How can an antibody hold a surface that is crowded with arginines, yet also has acidic and aromatic side chains close by? That was the problem posed by this largely helical site on a 4'-phosphopantetheinyl transferase superfamily protein from Myxococcota.

Target: MSLAGVGGLGLDVVGLSRFERLLARSPAFAERYFTPQERHRCRAAARPSDAFATTFAVKEAWLKALGVGVLDGIALEELDVVLDRHHATIHTAGGAAARQGARVSMAAWARDHERAWAVVVLV

Starting antibody Fv: VH: EVQLVESGAEVKKPGSSVKVSCKASGGTYRYYDDTWVRQAPGQGLEWVGGFIPELGEANYAQKFQGRVTITADESTSTAYMELTSLTSEDTAVYYCARELDDADTLDVPWGQGTLVTVSS VL: DIQLTQSPSSLSASVGDRVTITCQASQDVYKSLNWYQQKPGKAPNLLIYDADRLQTGVPSRFRGSGSGTDFTFTISSLQPEDIATYYCQQNLRYPFTFGQGTRLEIK

A model of the two together, with the target as the first chain:
């Protein structure tokens, strides 16, 4: 008997008002933690700060699914997240790709007027 | 519950400097920003500057740029504000405040205030 | 810089009255507007954050509303202990700014 298992699971929540303030107070935050492509897509969204917050929640959930943090040498720029309806596609590069290995990420998100939620499963 | 305790009142001469400390106790937060606000006698609240520990960034109101330095020492949970080239117009109560920003709530504890008197 | 203009600058009301204070921002601050109460000789005390969210331990007679540039602070039934100066403050972006304050007195 083999035990089929989830290779990792991460969940994150981001406060929309807090994230809006962070972006407004420090333009460097967006440049540090988002790819140029993510910034372009988020700025074109109907509600840019919500798109940024949701993208960030997916990135944090991915880190949690791997059981790693920023201190483990992963730059969040090595993740490029594409939001779609209720799902997200996570493209990895460099060290992030190496840490994920052969596993495949599956991501979903939801948002209300206060928060963005994300879950990432590695299989 | 976070409490902020500031250093004691100071009397200064014009042209000197002052450094006010603000020690935090009673909690640990993942995200917080330190802010400094002053209030001259009978006047309103005026933001002096702030510090974002996560980014290592200090930001100052334009009128204080070049005269103020805000720093923090995480090992002692203490923030500092130093203001130089004092004039009588700098006589005020100086408050530290800490914006404690969780996903669900915002809390902003304030220090008790430090009176700085600049006598000419 | 984002300027905040409070109205009125002072007001006098009786215990039990409804009190309304407004704050207008020169730029969109979304929901990032706080209301503070300051009693003489004391530090400001946060009552309302994110325009309409009541801080823990603050009596429910205090209420905030608004978004964008126009904000309202209301005390539904004024109590004697509500004598204070009230400030709005935007915490969206630096420099943080405060309204000029509204001094509230009991008749």
């Amino acid at each position: 008997m083999s035990l089929a298992g989830v290779g990792g699971l991460g969940l994150d929540v981001v406060g929309l008002s807090r994230f809006e303030r962070l972006l407004a107070r420090s333009p460097a935050f967006a440049e540090r933690y988002f790819t140029p492509q993510e910034r372009h897509r988020c700025r074109a969204a109907a509600r840019p700060s919500d798109a940024f917050a949701t993208t960030f929640a997916v990135k944090e959930a991915w880190l949690k699914a791997l059981g790693v943090g920023v201190l483990d040498g992963i730059a969040l720029e090595e993740l490029d997240v594409v939001l779609d309806r209720h799902h997200a596609t996570i493209h990895t590069a460099g060290g992030a790709a190496a840490r994920q290995g052969a596993r495949v990420s599956m991501a979903a998100w939801a948002r209300d007027h206060e928060r963005a939620w994300a879950v990432v499963v590695l299989v | 519950e976070v409490q902020l305790v500031e250093s004691g009142a100071e009397v200064k001469k014009p042209g000197s400097s002052v450094k006010v400390s603000c020690k935090a106790s009673g909690g640990t937060y993942r995200y917080y920003d330190d802010t400094w606000v002053r209030q001259a006698p009978g006047q309103g609240l005026e933001w002096v500057g702030g510090f974002i520990p996560e980014l290592g960034e200090a930001n100052y109101a334009q009128k204080f740029q070049g005269r103020v330095t805000i720093t923090a020492d995480e090992s002692t949970s203490t923030a500092y504000m130093e203001l130089t080239s004092l004039t009588s117009e700098d006589t005020a109560v100086y408050y530290c405040a800490r914006e404690l920003d969780d996903a669900d709530t915002l809390d902003v504890p304030w220090g008790q205030g430090t009176l700085v008197t600049v006598s000419s | 810089d984002i300027q905040l203009t409070q109205s009125p600058s002072s007001l006098s009301a009786s215990v039990g009255d409804r009190v309304t204070i407004t704050c207008q921002a020169s730029q969109d601050v979304y929901k990032s507007l706080n209301w503070y109460q300051q009693k003489p000789g004391k530090a400001p005390n946060l009552l309302i954050y994110d325009a309409d969210r009541l801080q823990t331990g603050v009596p429910s007679r205090f209420r905030g509303s608004g978004s964008g540039t126009d904000f309202t602070f209301t005390i539904s039934s004024l109590q004697p202990e509500d004598i204070a100066t009230y400030y709005c403050q935007q915490n969206l972006r630096y420099p943080f700014t405060f309204g000029q304050g509204t001094r509230l007195e009991i008749k």

All structures and binding changes here are a computational model's predictions, not observations. Positions are numbered sequentially along each chain, not by an antibody scheme. Each variant was compared with the template, the best design so far.

## Variant 1

Heavy-chain D to G at position 33 came with light-chain N to K at 91. The aspartate had formed a salt bridge with target R25, and the asparagine a backbone hydrogen bond to it. Were the binder to take on both, the predicted result would be a large loss of binding. No reliable pose emerged, but removing an acid and adding a base near an arginine was probably unfavorable.

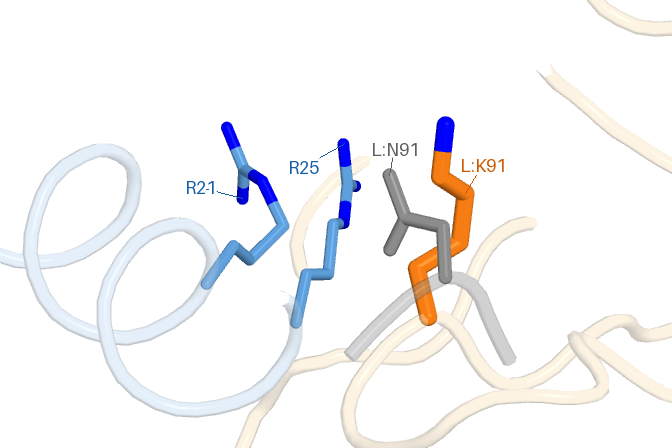
Light-chain N to K at 91, overlaid on the template's pose near target R21 and R25 (old side chain gray, new orange, target blue). In every panel, a dashed line is a polar contact in that particular model; a bond that most other predictions lack is treated as absent in the text.

## Variant 2

The light chain took D to F at position 50 and Y to R at 94, where the old residues had paired with target R21 and rested against target R25, respectively. Predicted binding verdict: much worsened. The pose was again uncertain; making the binder more positive plausibly hurt.

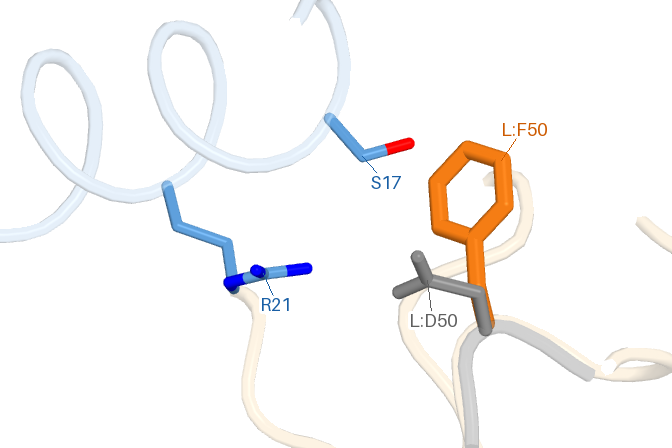
Light-chain D to F at 50, overlaid on the template's pose near target S17 and R21.

## Variant 3

The heavy-chain changes were L to V at position 55 and L to Y at 106; the light-chain changes were Y to H at 30 and N to D at 91. The old residues had touched target F29, R21 (faintly), E20 and R25, respectively. With these four, the binder was predicted to grip better, and this became the template.

Heavy-chain V55 kept target F29 and added a backbone hydrogen bond to target R32. Light-chain H30 hydrogen-bonded to target E20, and light-chain D91 gained a salt bridge with target R25. Any of these might have helped.

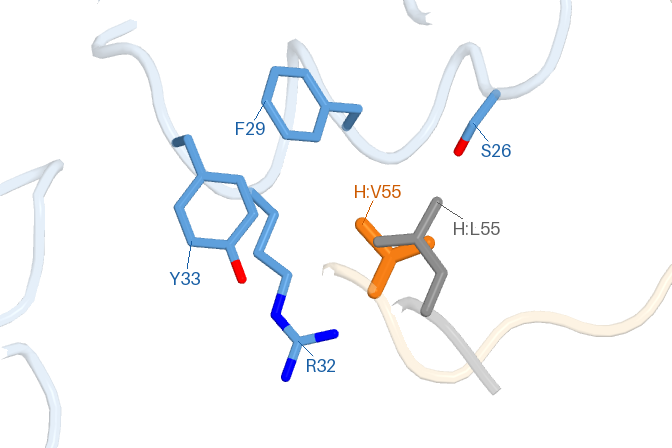
Heavy-chain L to V at 55, with target S26, F29, R32 and Y33.

## Variant 4

Two reversals followed: heavy-chain Y to L at position 106, which had grazed target R21, and light-chain D to N at 91, which had paired with target R25. Were the binder to adopt them, predicted binding would be about the same. The template stayed. Losing that salt bridge cost little, suggesting that the earlier gain came from heavy-chain V55, light-chain H30 or both.

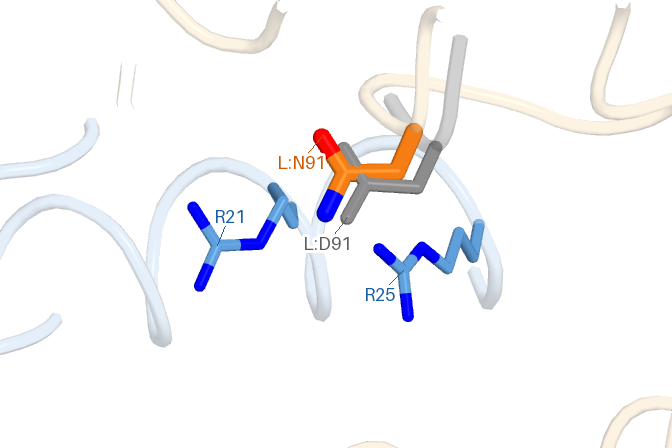
Light-chain D to N at 91, with target R21 and R25.

## Variant 5

Heavy-chain Y to N at position 31, D to S at 33 and D to S at 101 joined light-chain L to F at 92. The tyrosine had touched target R18 and F56, the aspartates had bridged to target R18, R21 and R25 between them, and the leucine had lain against target R21 and A24. Computed binding verdict: worsened.

Heavy-chain N31 lost steady contact, the serines formed no salt bridges, and light-chain F92 kept only target A24. Both charge pairing and packing probably suffered.

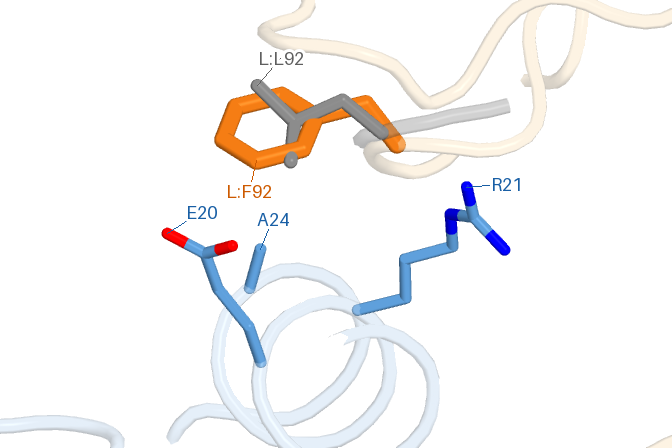
Light-chain L to F at 92, with target E20, R21 and A24.

## Variant 6

The heavy chain took Y to W at position 31, D to S at 101 and Y to K at 106, and the light chain Y to H at 94. The old residues had met target R18 and F56, R18 and R21, R21 (faintly), and R25, respectively. With these, the modelled grip was about the same, and the template stayed.

Heavy-chain W31 lost steady contact and heavy-chain K106 sat near the like-charged target R21, although heavy-chain Y32 picked up target R18. Since the serine at 101 was tolerated here, variant 5 probably suffered from its other changes.

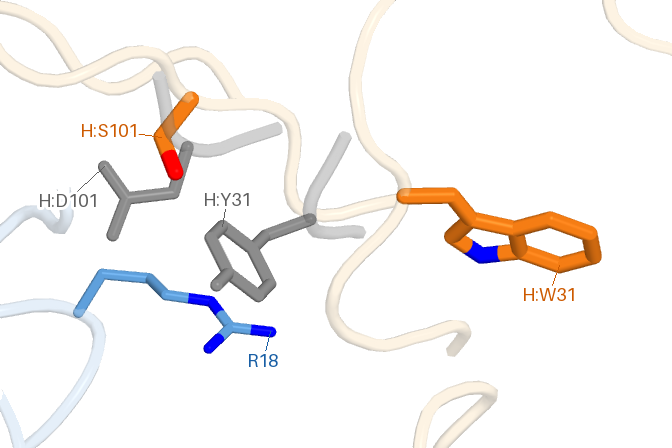
Heavy-chain Y to W at 31 and D to S at 101 near target R18, with the old binder overlaid on the new pose.

## Variant 7

Heavy-chain E to M at position 54 came with light-chain F to L at 96. The glutamate had made a salt bridge with target R18 and a backbone hydrogen bond to target Y33; the phenylalanine had leaned on target R25. Were the binder to take on both, the expected result would be a large improvement in binding. This became the template.

Heavy-chain M54 kept the hydrogen bond and settled against target F29, while light-chain L96 only brushed target R25. A flexible nonpolar side chain may suit that aromatic patch better than an acid, though neither change was tested alone.

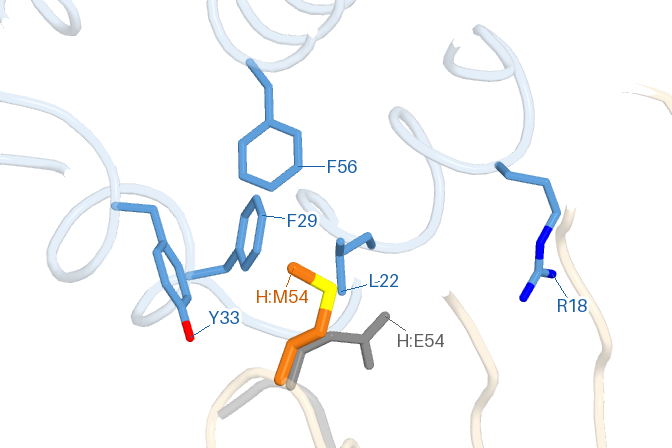
Heavy-chain E to M at 54, with target R18, L22, F29, Y33 and F56.

## Variant 8

Heavy-chain Y to D at position 31 accompanied light-chain R to N at 53, D to P at 91 and L to M at 92. The old residues had contacted target F56, E114, R21 and R25, and E20, R21 and A24, respectively. Predicted binding verdict: worsened.

The first two positions lost steady contact, the proline could form no salt bridge, and the methionine only skimmed the helix. Heavy-chain R30 also lost target D12 and V13, so the damage was probably shared.

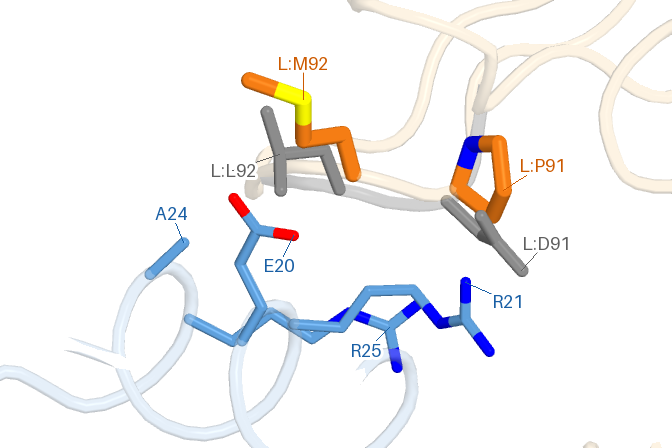
Light-chain L to M at 92 and D to P at 91, with target E20, R21, A24 and R25.

## Variant 9

The heavy chain reverted M to E at position 54 and V to L at 55. Both template residues had packed against target F29. With this pair, the binder was predicted to grip worse. The leucine reached target F29 and Y33, but the glutamate barely met Y33, supporting a nonpolar preference at 54 without proving it.

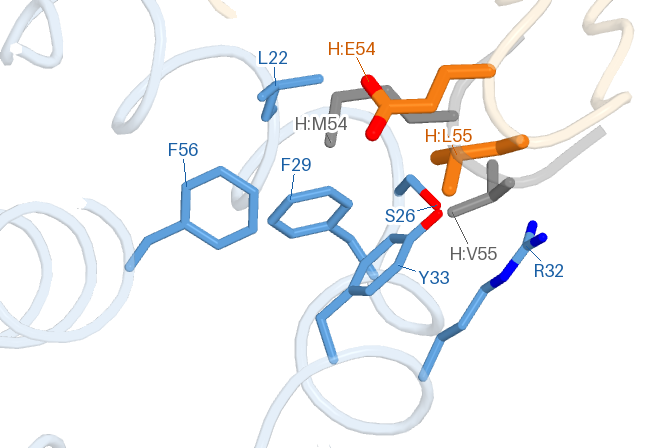
Heavy-chain V to L at 55 and M to E at 54, with target L22, F29, R32, Y33 and F56.

## Variant 10

The same two reversals came with heavy-chain D to E at position 101, which had touched target R18, and light-chain H to R at 30, which had hydrogen-bonded to target E20. Were the binder to accept all four, the model would expect a large loss of binding. The added changes formed salt bridges with target R21 and E20, respectively, yet failed to offset the reversals. The contacts did not explain the deeper drop.

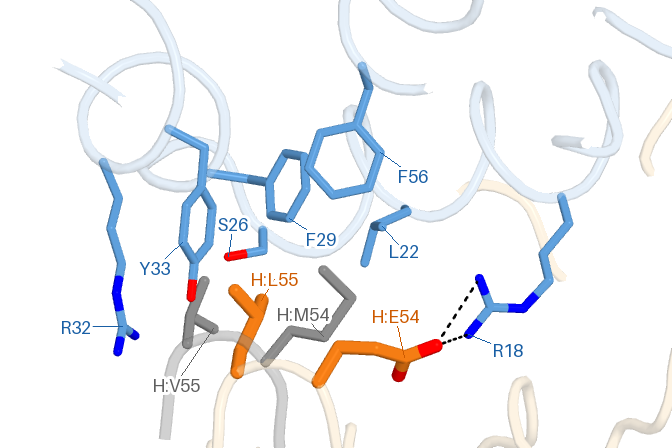
Heavy-chain M to E at 54 and V to L at 55, with target R18, F29, R32 and Y33.

## Variant 11

Heavy-chain A to E at position 103 was paired with light-chain L to V at 92. The alanine had touched target V13, and the leucine target E20, R21 and A24. Modelled binding verdict: worsened. Both replacements made only glancing contact, and light-chain H30 lost its hydrogen bond. Valine was perhaps too short, and glutamate too polar for a nonpolar neighbor.

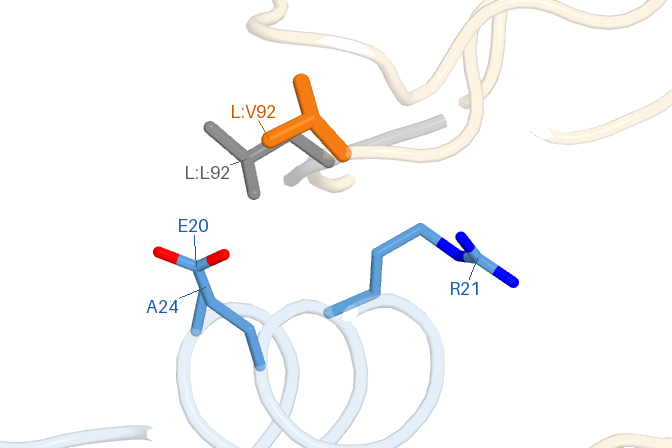
Light-chain L to V at 92, with target E20, R21 and A24.

## Variant 12

Heavy-chain M to W at position 54 came with light-chain L to D at 96. The methionine had engaged target F29 and Y33; the leucine had brushed target R25. With these, the predicted grip was far worse.

The tryptophan also reached target L22, and the new aspartate paired with target R25, but heavy-chain D33 and E99 both lost that arginine. Crowded acids or the bulky ring may have disturbed the network.

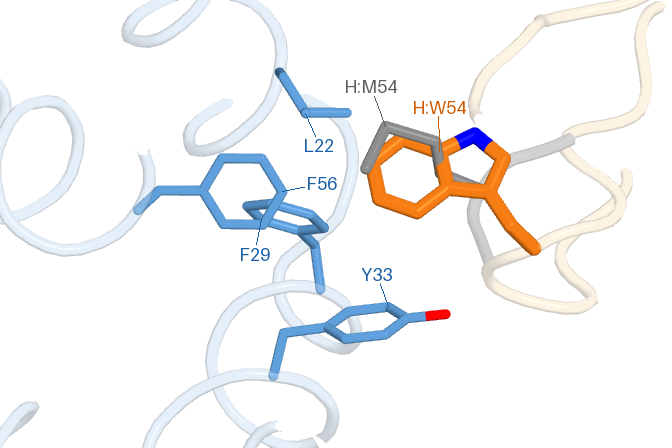
Heavy-chain M to W at 54, with target L22, F29, Y33 and F56.

## Variant 13

The heavy chain took P to Q at position 53 and D to T at 102. Neither old residue had touched the target consistently. Were the binder to take on both, predicted binding would improve. This became the template.

The new residues made no lasting contact either, while heavy-chain I52 gained target R25 and heavy-chain A103 lost target V13. An indirect effect on loop shape was possible, but the contacts left the cause unclear.

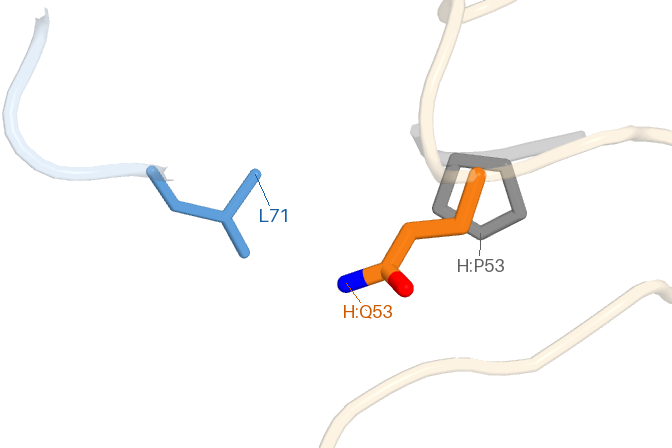
Heavy-chain P to Q at 53, with target L71.

## Variant 14

Heavy-chain V to L at position 55 and D to Y at 101 joined light-chain S to D at 32 and L to F at 92. The old residues had packed against target F29, R18, R21, and the E20, R21 and A24 patch, respectively. Predicted binding verdict: much worsened.

Light-chain D32 paired with target R21 but sat near the acidic target E20, light-chain F92 kept only target A24, and heavy-chain D33 lost both salt bridges. Repulsion and poorer fit probably combined.

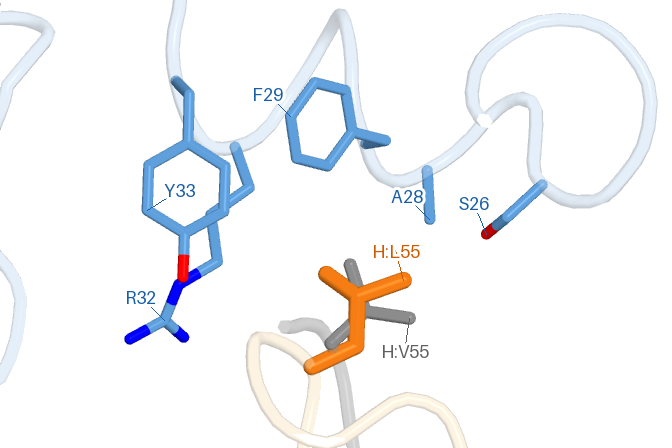
Heavy-chain V to L at 55, with target S26, A28, F29, R32 and Y33.

## What this target wants

The best design was variant 13, which also carried the changes from variants 3 and 7. It had a confidently modelled interface and was predicted to bind far better than the start.

Its sequence: VH: EVQLVESGAEVKKPGSSVKVSCKASGGTYRYYDDTWVRQAPGQGLEWVGGFIQMVGEANYAQKFQGRVTITADESTSTAYMELTSLTSEDTAVYYCARELDTADTYDVPWGQGTLVTVSS VL: DIQLTQSPSSLSASVGDRVTITCQASQDVHKSLNWYQQKPGKAPNLLIYDADRLQTGVPSRFRGSGSGTDFTFTISSLQPEDIATYYCQQDLRYPLTFGQGTRLEIK

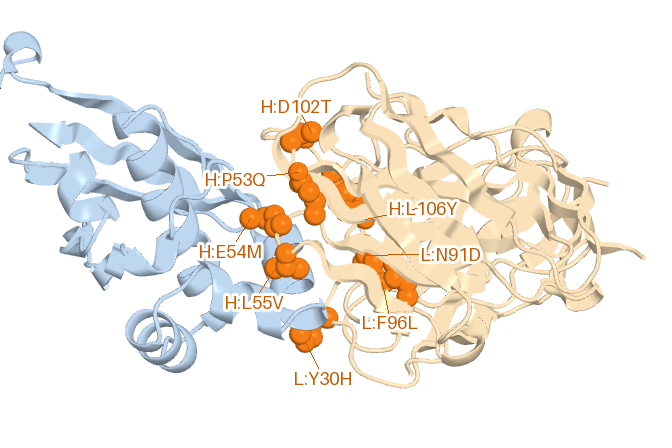
The final complex, with the target pale blue, the binder pale orange and the changed side chains as orange spheres.

The predictions favored well-placed acids around target R18, R21 and R25: heavy-chain D33 and E99 and light-chain D50, with light-chain D91 apparently optional. Target acids were met by heavy-chain R30 (D12 and E60), light-chain R53 (E114) and light-chain H30 (E20).

They also favored moderately sized nonpolar side chains: heavy-chain M54 and V55 against the aromatic patch around target F29, and light-chain L92 across target E20, R21 and A24. Every variant replacing that leucine fared worse, though always alongside other changes.

The predictions argued against stripping the acids at heavy-chain 33 or light-chain 50, placing an acid beside target E20, or chasing new salt bridges at the expense of existing pairs and close packing.